# Shaping an antibody interface with GlpE

GlpE from Alteromonas is a thiosulfate sulfurtransferase. The site addressed by this antibody Fv was formed mainly by a helix and its neighbouring loops.

Target sequence: MTTFTHITCEQLNAERDQWTLVDIRDRQSFELAHVEGAIAIDNDNVAQFLSETSNEQPVAVMCYHGISSQQAAAFLNQQGLQNVATVDGGFEYWRQHFAVTTEK

Starting Fv: VH: EVQLVESGGGVVQPGRSLRLSCAASGFTFSSYFMHWVRQAPGKGLEWVAVISKDGITTYYADSVKGRFTISRDNSKSTLYLQMNNLRAEDTAVYYCAREMESNLPSLYSNLGTLAYWGQGTLVTVSS VL: QSVLTQPPSVSAAPGQKVTISCSGSSSNIGSLGVSWYQQLPGTAPKLLIYDDNKRPSGIPDRFSGSKSGTSATLGITGLQTGDEADYYCGTHDLSLDRAVFGGGTKLTVL

In silico complex, binder last:
Amino acid sequence: MTTFTHITCEQLNAERDQWTLVDIRDRQSFELAHVEGAIAIDNDNVAQFLSETSNEQPVAVMCYHGISSQQAAAFLNQQGLQNVATVDGGFEYWRQHFAVTTEK
Amino acid sequence: EVQLVESGGGVVQPGRSLRLSCAASGFTFSSYFMHWVRQAPGKGLEWVAVISKDGITTYYADSVKGRFTISRDNSKSTLYLQMNNLRAEDTAVYYCAREMESNLPSLYSNLGTLAYWGQGTLVTVSS
Amino acid sequence: QSVLTQPPSVSAAPGQKVTISCSGSSSNIGSLGVSWYQQLPGTAPKLLIYDDNKRPSGIPDRFSGSKSGTSATLGITGLQTGDEADYYCGTHDLSLDRAVFGGGTKLTVL
Repeated sequence: MTTFTHITCEQLNAERDQWTLVDIRDRQSFELAHVEGAIAIDNDNVAQFLSETSNEQPVAVMCYHGISSQQAAAFLNQQGLQNVATVDGGFEYWRQHFAVTTEK
Repeated sequence: EVQLVESGGGVVQPGRSLRLSCAASGFTFSSYFMHWVRQAPGKGLEWVAVISKDGITTYYADSVKGRFTISRDNSKSTLYLQMNNLRAEDTAVYYCAREMESNLPSLYSNLGTLAYWGQGTLVTVSS
Repeated sequence: QSVLTQPPSVSAAPGQKVTISCSGSSSNIGSLGVSWYQQLPGTAPKLLIYDDNKRPSGIPDRFSGSKSGTSATLGITGLQTGDEADYYCGTHDLSLDRAVFGGGTKLTVL
């Protein structure tokens, strides 16, 4: 049907262990704060991420505001991932409501 | 042929409102992110706002947050910009622009690339 | 002020070559494809180059683009008087999560 779905930060937080969370923000912003367990991806490492990720694994995509993550989610679905969601509100919404970490 | 035609500009006093429209044709409107970009007289391009394909996700430049609202009606192939509480610094030509669709195998290739632009509509905010 | 830095003006004679630089950062030019726009006097911008070095259909090959690190360059060869325009670089910025532009470069053909 669609190439990706939408997930809220509330739903992601409640279901955190079910989702592989990828973060497409710039590396400096990721290092300053990110969601625990998130994987930083970019054009340089996305092929490696895809090779290590089962097509059936649910993957959520986070950017800063939920805009660029939609294109990234569509791309990941095109590459074979069957269950990809964009995180509405992005990291900006998440950090205002939920815990963040600086650990790599 | 892709066409974008803006309308709704004019001369208004500070504090007033205007609504801009952008009529789209020649492509599947609902398949693309759409943007507003403005250009003050004699100045460069300033990004204003973006809206997702389904119209749910929006984001704005800091200079217009809380005053401007981007929206779209996919059934009418039309993009809108509601501009409230206008200020003199909002004086500009306002362009609607369509993102280039990415067909490249890349996480964010062509992101932010504005492939088609309308001719613009002038908004003048003056007392 | 613009997120991306361009020289305010450049000039060259007809038939010559000119380059226009665009300087950014790792969060924009260093991570994402660069586009270039031509704005002829009194007209809307027109996409000239995308994804660093690709030309849309109808753009002649005397327009070229390149990128090195966090800097991009537009090259124009065989300059014509009709190339007098403002030229803008643009891209997406991952930190700002939006489209960003250079301040523009006025090309004068003398």

All structures and binding effects described here were predicted by computation, not measured. Numbering runs sequentially along each chain. Antibody residues carry the prefix VH or VL, and all others belong to GlpE.

The site included the helical stretch from I67 to Q79, the loop from C63 to G66, and loops around D26 and N43. Each variant was built on the template, meaning the best design so far, and compared with it.

## CDR-H2 and the two CDR3 loops

The first variant was VH T57H/S106M. VH T57 lay against I67 and hydrogen-bonded to Q70, while VH S106 grazed N43 and F75. For this pair, predicted binding was lower, and the template was kept. The histidine bonded to H6 and D88 instead, and the methionine rested on N43. Leaving I67 and Q70 may have been costly, although the methionine could also have contributed.

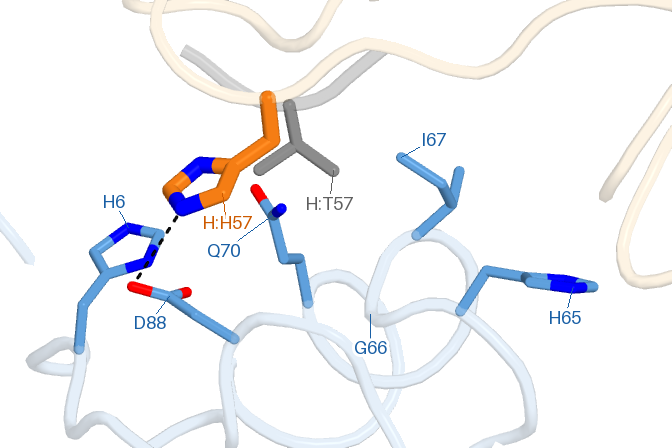
VH T57H among GlpE H6, I67, Q70 and D88, with the old side chain gray, the new one orange and target residues blue. In every panel, a dashed line is a polar contact in that particular model; the text goes by what most predictions agree on, which may be fewer bonds.

VL D97L replaced an aspartate that contacted Y64 and H65 and hydrogen-bonded to S68 and the H65 backbone. Predicted binding after this substitution was greatly reduced, and it was discarded. The variant could not be placed reliably on GlpE. A leucine side chain cannot accept hydrogen bonds, so the change probably removed a polar anchor.

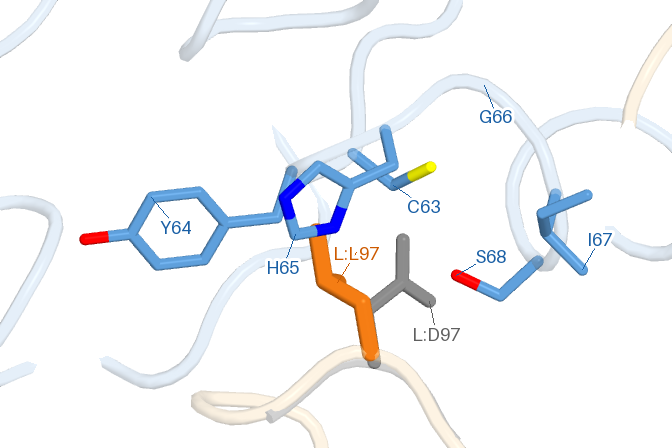
VL D97L, laid onto the earlier design's pose, beside GlpE C63 to S68.

VH L104Q/VL L96W altered two leucines that brushed F75 and H65, respectively. This variant's modelled grip was about as tight as before, and the template stood. The glutamine found no lasting partner, and the tryptophan remained peripheral. Hydrogen bonds gained elsewhere may have offset lost packing against Y64 and L76.

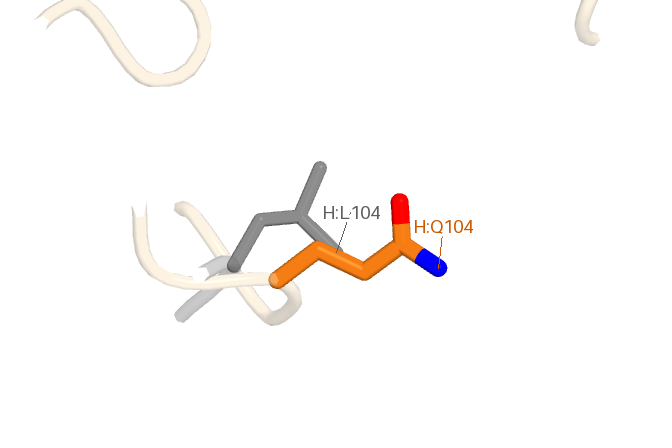
VH L104Q, with no GlpE residue near enough to be drawn.

VH Y59N shortened a side chain that rested on H65 and I67. With this substitution, binding was predicted to improve, and the variant became the template. Asparagine kept both partners. Elsewhere, VH I56 reached H6, while VH L104 met Q71 and bonded through its backbone to Q78. The smaller residue may have let the loops settle differently.

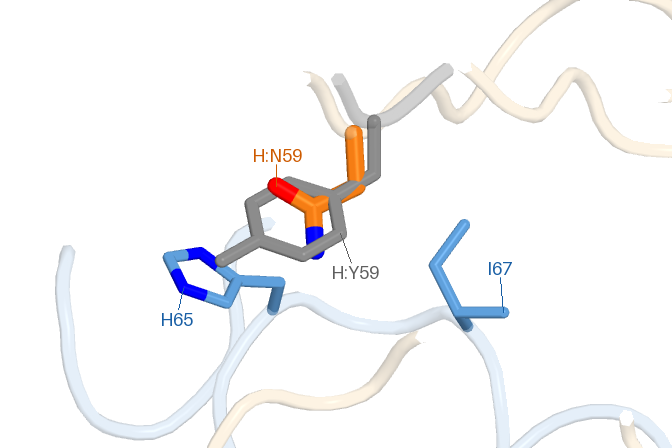
VH Y59N beside GlpE H65 and I67.

## CDR-H3 and its neighbours along the helix

VH S109D changed a serine whose backbone hydrogen-bonded to Q71. For this variant, computed binding was essentially steady, so it was not adopted. The bond persisted, although VH L104 lost contact with F75 and VH Y108 with D42. The position was probably tolerant because its interaction used the main chain.

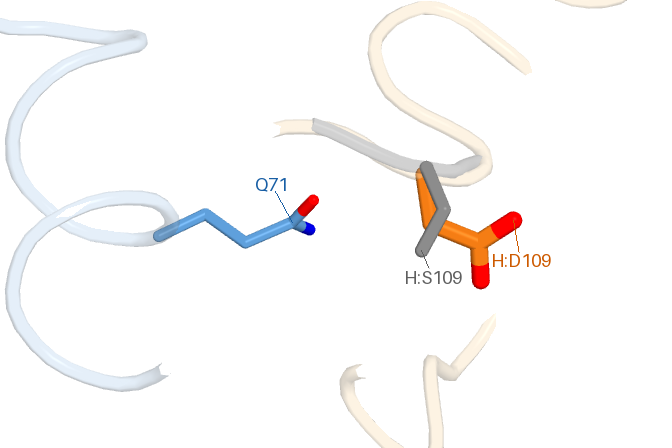
VH S109D beside GlpE Q71.

The next variant combined VH N59Y/L104N/S106N with VL L32V. VH N59 contacted H65 and I67, VH L104 lay along Q71, A74, F75 and Q78, and VH S106 skimmed N43 and F75. VL L32 had no stable partner. Predicted binding after these substitutions was improved, and all four entered the template.

The restored tyrosine now hydrogen-bonded to H65. VH N104 kept A74, F75 and the backbone bond to Q78, VH N106 settled against N43, and VL V32 stayed unengaged. Amide side chains plausibly suited this partly polar surface, but no single substitution could be credited.

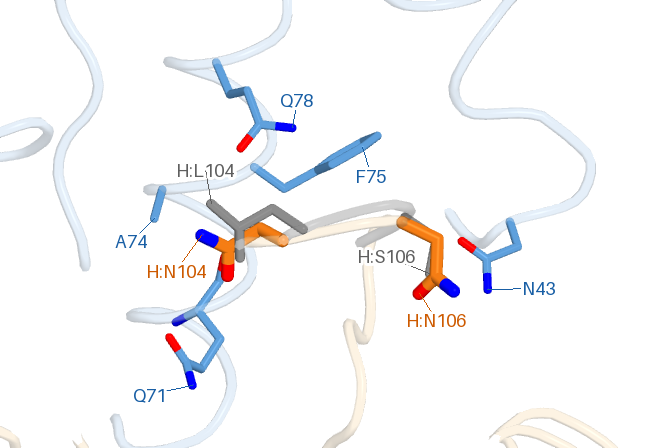
VH L104N/S106N with GlpE N43, Q71, A74, F75 and Q78.

VH Y59V/L111G replaced that tyrosine, which engaged H65 and I67, and a leucine lying against S68 and Q71. The variant's predicted grip was far looser than before, and it was set aside. Valine kept both partners but lost the H65 hydrogen bond, while glycine scarcely reached Q71. Since VH position 59 had already accepted a smaller residue, lost packing or added flexibility at VH G111 was a plausible cause, though valine could have shared the blame.

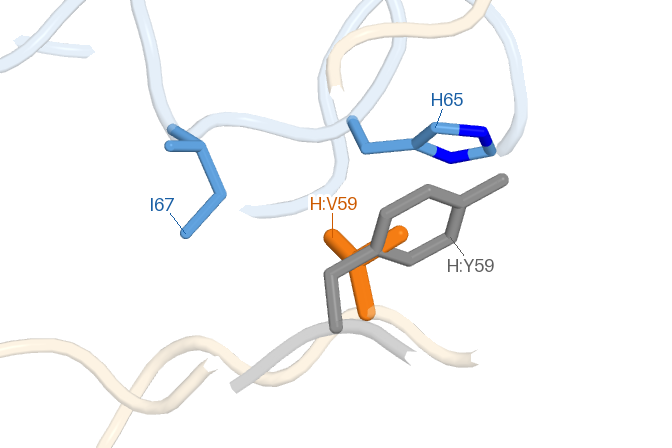
VH Y59V beside GlpE H65 and I67.

VH N104G/N106S/S109D was paired with VL H92F. VH N104 engaged A74, F75 and Q78, and VH N106 engaged N43. VH S109 now only grazed Q71, as VL H92 did S68. With these substitutions, binding was expected to be compromised, so none was kept. VH D109 made a backbone bond to Q71 and VL F92 met S68, but VH G104 and VH S106 retained only marginal contacts. Losing the two asparagines may have outweighed the gains.

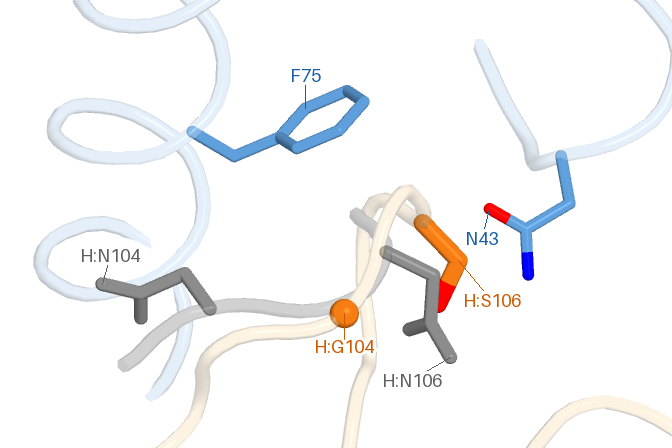
VH N104G/N106S near GlpE N43 and F75, with the old binder laid onto the new pose.

VH S109D/VL R98H changed the serine near Q71 and an arginine with no lasting target contact. For this pair, predicted binding was roughly steady, leaving the template in place. The aspartate's backbone bonded to Q71, and the histidine remained unengaged. Neither side chain appeared to contribute much directly.

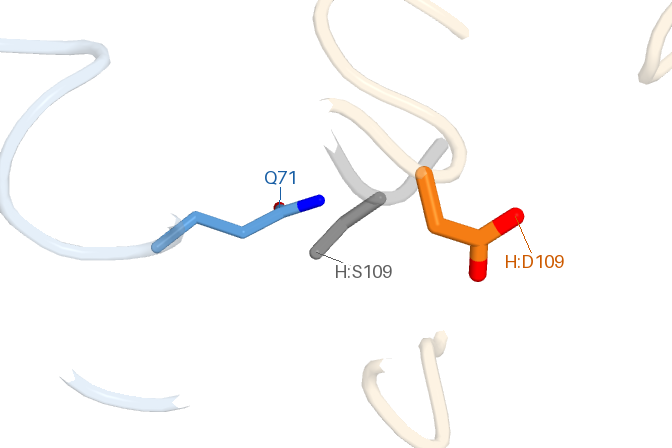
VH S109D next to GlpE Q71.

## Around the N43, D26 and H65 loops

VH N106I/VL L94D replaced the asparagine against N43 and a leucine against D26. Modelled binding after these substitutions was sharply reduced, and both were dropped. No reliable bound arrangement emerged, so contacts could not explain the result. Repulsion between the new aspartate and D26 was one possibility, and a poor fit of the branched isoleucine was another.

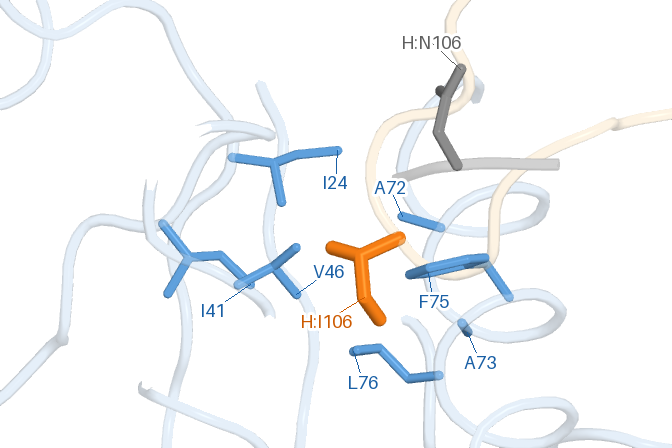
VH N106I, laid onto the earlier design's pose, with GlpE I24, I41, V46, A72, F75 and L76.

VH T58S/Y108L/L111W came with VL S95T. VH Y108 lay against I24, D42 and N43, and VH L111 against S68 and Q71. VH T58 brushed I67, while VL S95 skimmed D26, S29 and Y64. This variant's computed grip was much looser, and the template was retained.

VH S58 stayed marginal, and VL T95 bonded to D26. VH L108 gained a backbone bond to N43 but lost I24, while the tryptophan extended to I24 and A72. VH N104, VH N106 and VH L107 lost contact with F75, N43 and I24, respectively, suggesting that the redistributed bulk had unseated CDR-H3.

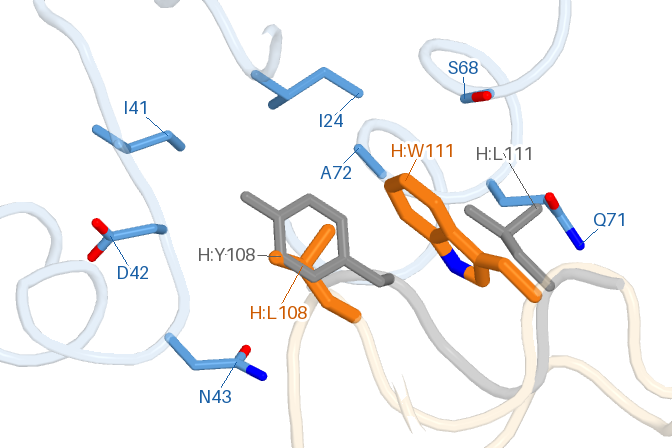
VH Y108L/L111W among GlpE I24, D42, N43, S68, Q71 and A72.

VH T57N/T58S/N106G/Y108R altered two loops. The first threonine engaged I67 and Q70, and the second grazed I67. The asparagine contacted N43, and the tyrosine I24, D42 and N43. With these changes, binding was predicted to be severely compromised, and they were discarded.

VH N57 switched to D88, while VH S58 and VH G106 made only glancing contacts. The arginine bonded to the I24 and I41 backbones, but VH L107 lost its bond to N43. The new hydrogen bonds apparently could not replace the original fit.

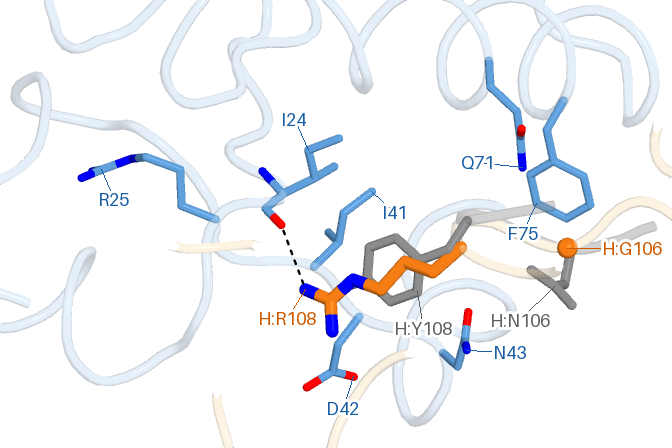
VH N106G/Y108R with GlpE I24, I41, D42, N43, Q71 and F75.

VH P105K/S109D changed residues that lightly touched F75 and Q71, respectively. For this pair, predicted binding was higher, and the variant became the template. Both new residues remained peripheral. However, VH N104 gained packing against Q78, and VH L107 against N43 and V46, while contacts with I24 and D42 were lost. VH S109D alone had been neutral on an earlier template, so removing proline's backbone constraint may have helped the loop adjust, but VH P105K was never tested alone.

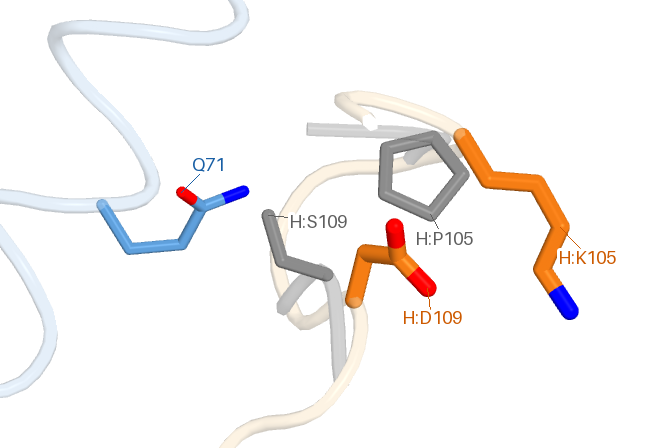
VH P105K/S109D with GlpE Q71.

VL S95G/D97N replaced a serine whose backbone bonded to D26 and the aspartate that lay against C63, Y64 and H65 and bonded to H65 and S68. Predicted binding after these substitutions was greatly reduced, and the template was kept. Glycine preserved the D26 bond. Asparagine still bonded to S68 but lost C63 and the bonds to the H65 and S68 backbones. A carboxylate probably suited these backbone groups better than a neutral amide, although glycine's flexibility could also have mattered.

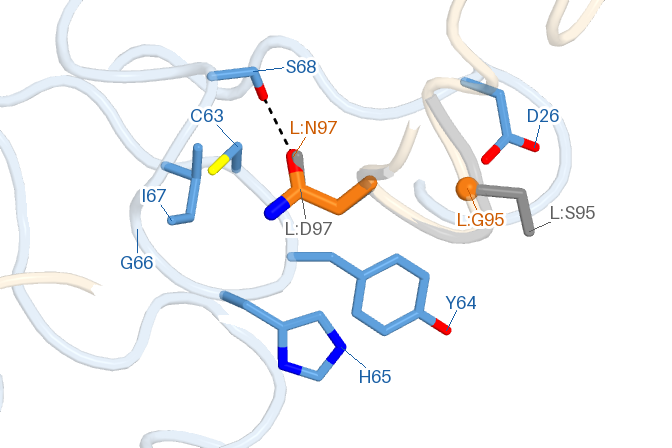
VL S95G/D97N beside GlpE D26 and C63 to S68.

## The assembled interface

The best design carried VH L104N/P105K/S106N/S109D and VL L32V, with VH position 59 returned to tyrosine. It was predicted to bind far better than the starting Fv, and its interface was modelled with confidence.

Final Fv: VH: EVQLVESGGGVVQPGRSLRLSCAASGFTFSSYFMHWVRQAPGKGLEWVAVISKDGITTYYADSVKGRFTISRDNSKSTLYLQMNNLRAEDTAVYYCAREMESNNKNLYDNLGTLAYWGQGTLVTVSS VL: QSVLTQPPSVSAAPGQKVTISCSGSSSNIGSVGVSWYQQLPGTAPKLLIYDDNKRPSGIPDRFSGSKSGTSATLGITGLQTGDEADYYCGTHDLSLDRAVFGGGTKLTVL

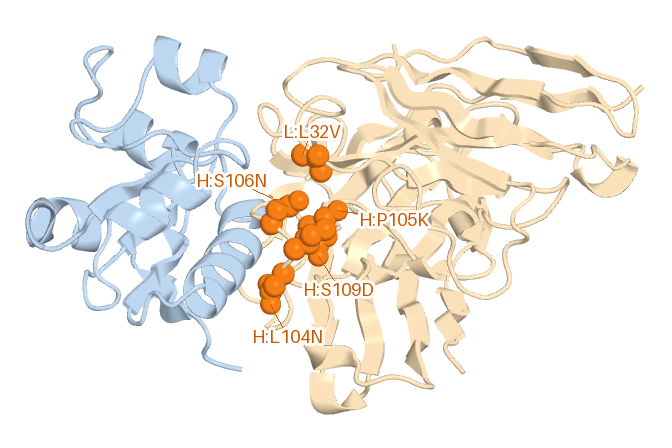
The whole final complex, with GlpE pale blue, the Fv pale orange and side chains that differ from the start as orange spheres.

The predictions favored aspartate at VL 97, facing H65 and S68, and both variants lacking it fared far worse. In CDR-H3, they favored designs with large side chains in their original places: VH L107 in the hydrophobic patch of I41, V46, A72, F75 and L76, aromatic VH Y108 against I24 and N43, and aliphatic VH L111 at S68. VH L107 was never varied, and the other two changed only in combinations.

Around this core, the favored designs placed asparagines at VH 104 and 106, near Q78 and N43, and kept the small, hydroxyl-bearing VH T57 at I67 and Q70. VH 59 accepted tyrosine or asparagine, and VH 109 serine or aspartate. With the caution due to combined substitutions, the predictions argued against glycines at CDR-H3 contact positions, redistributed bulk at VH 108 and 111, and an acidic residue facing D26.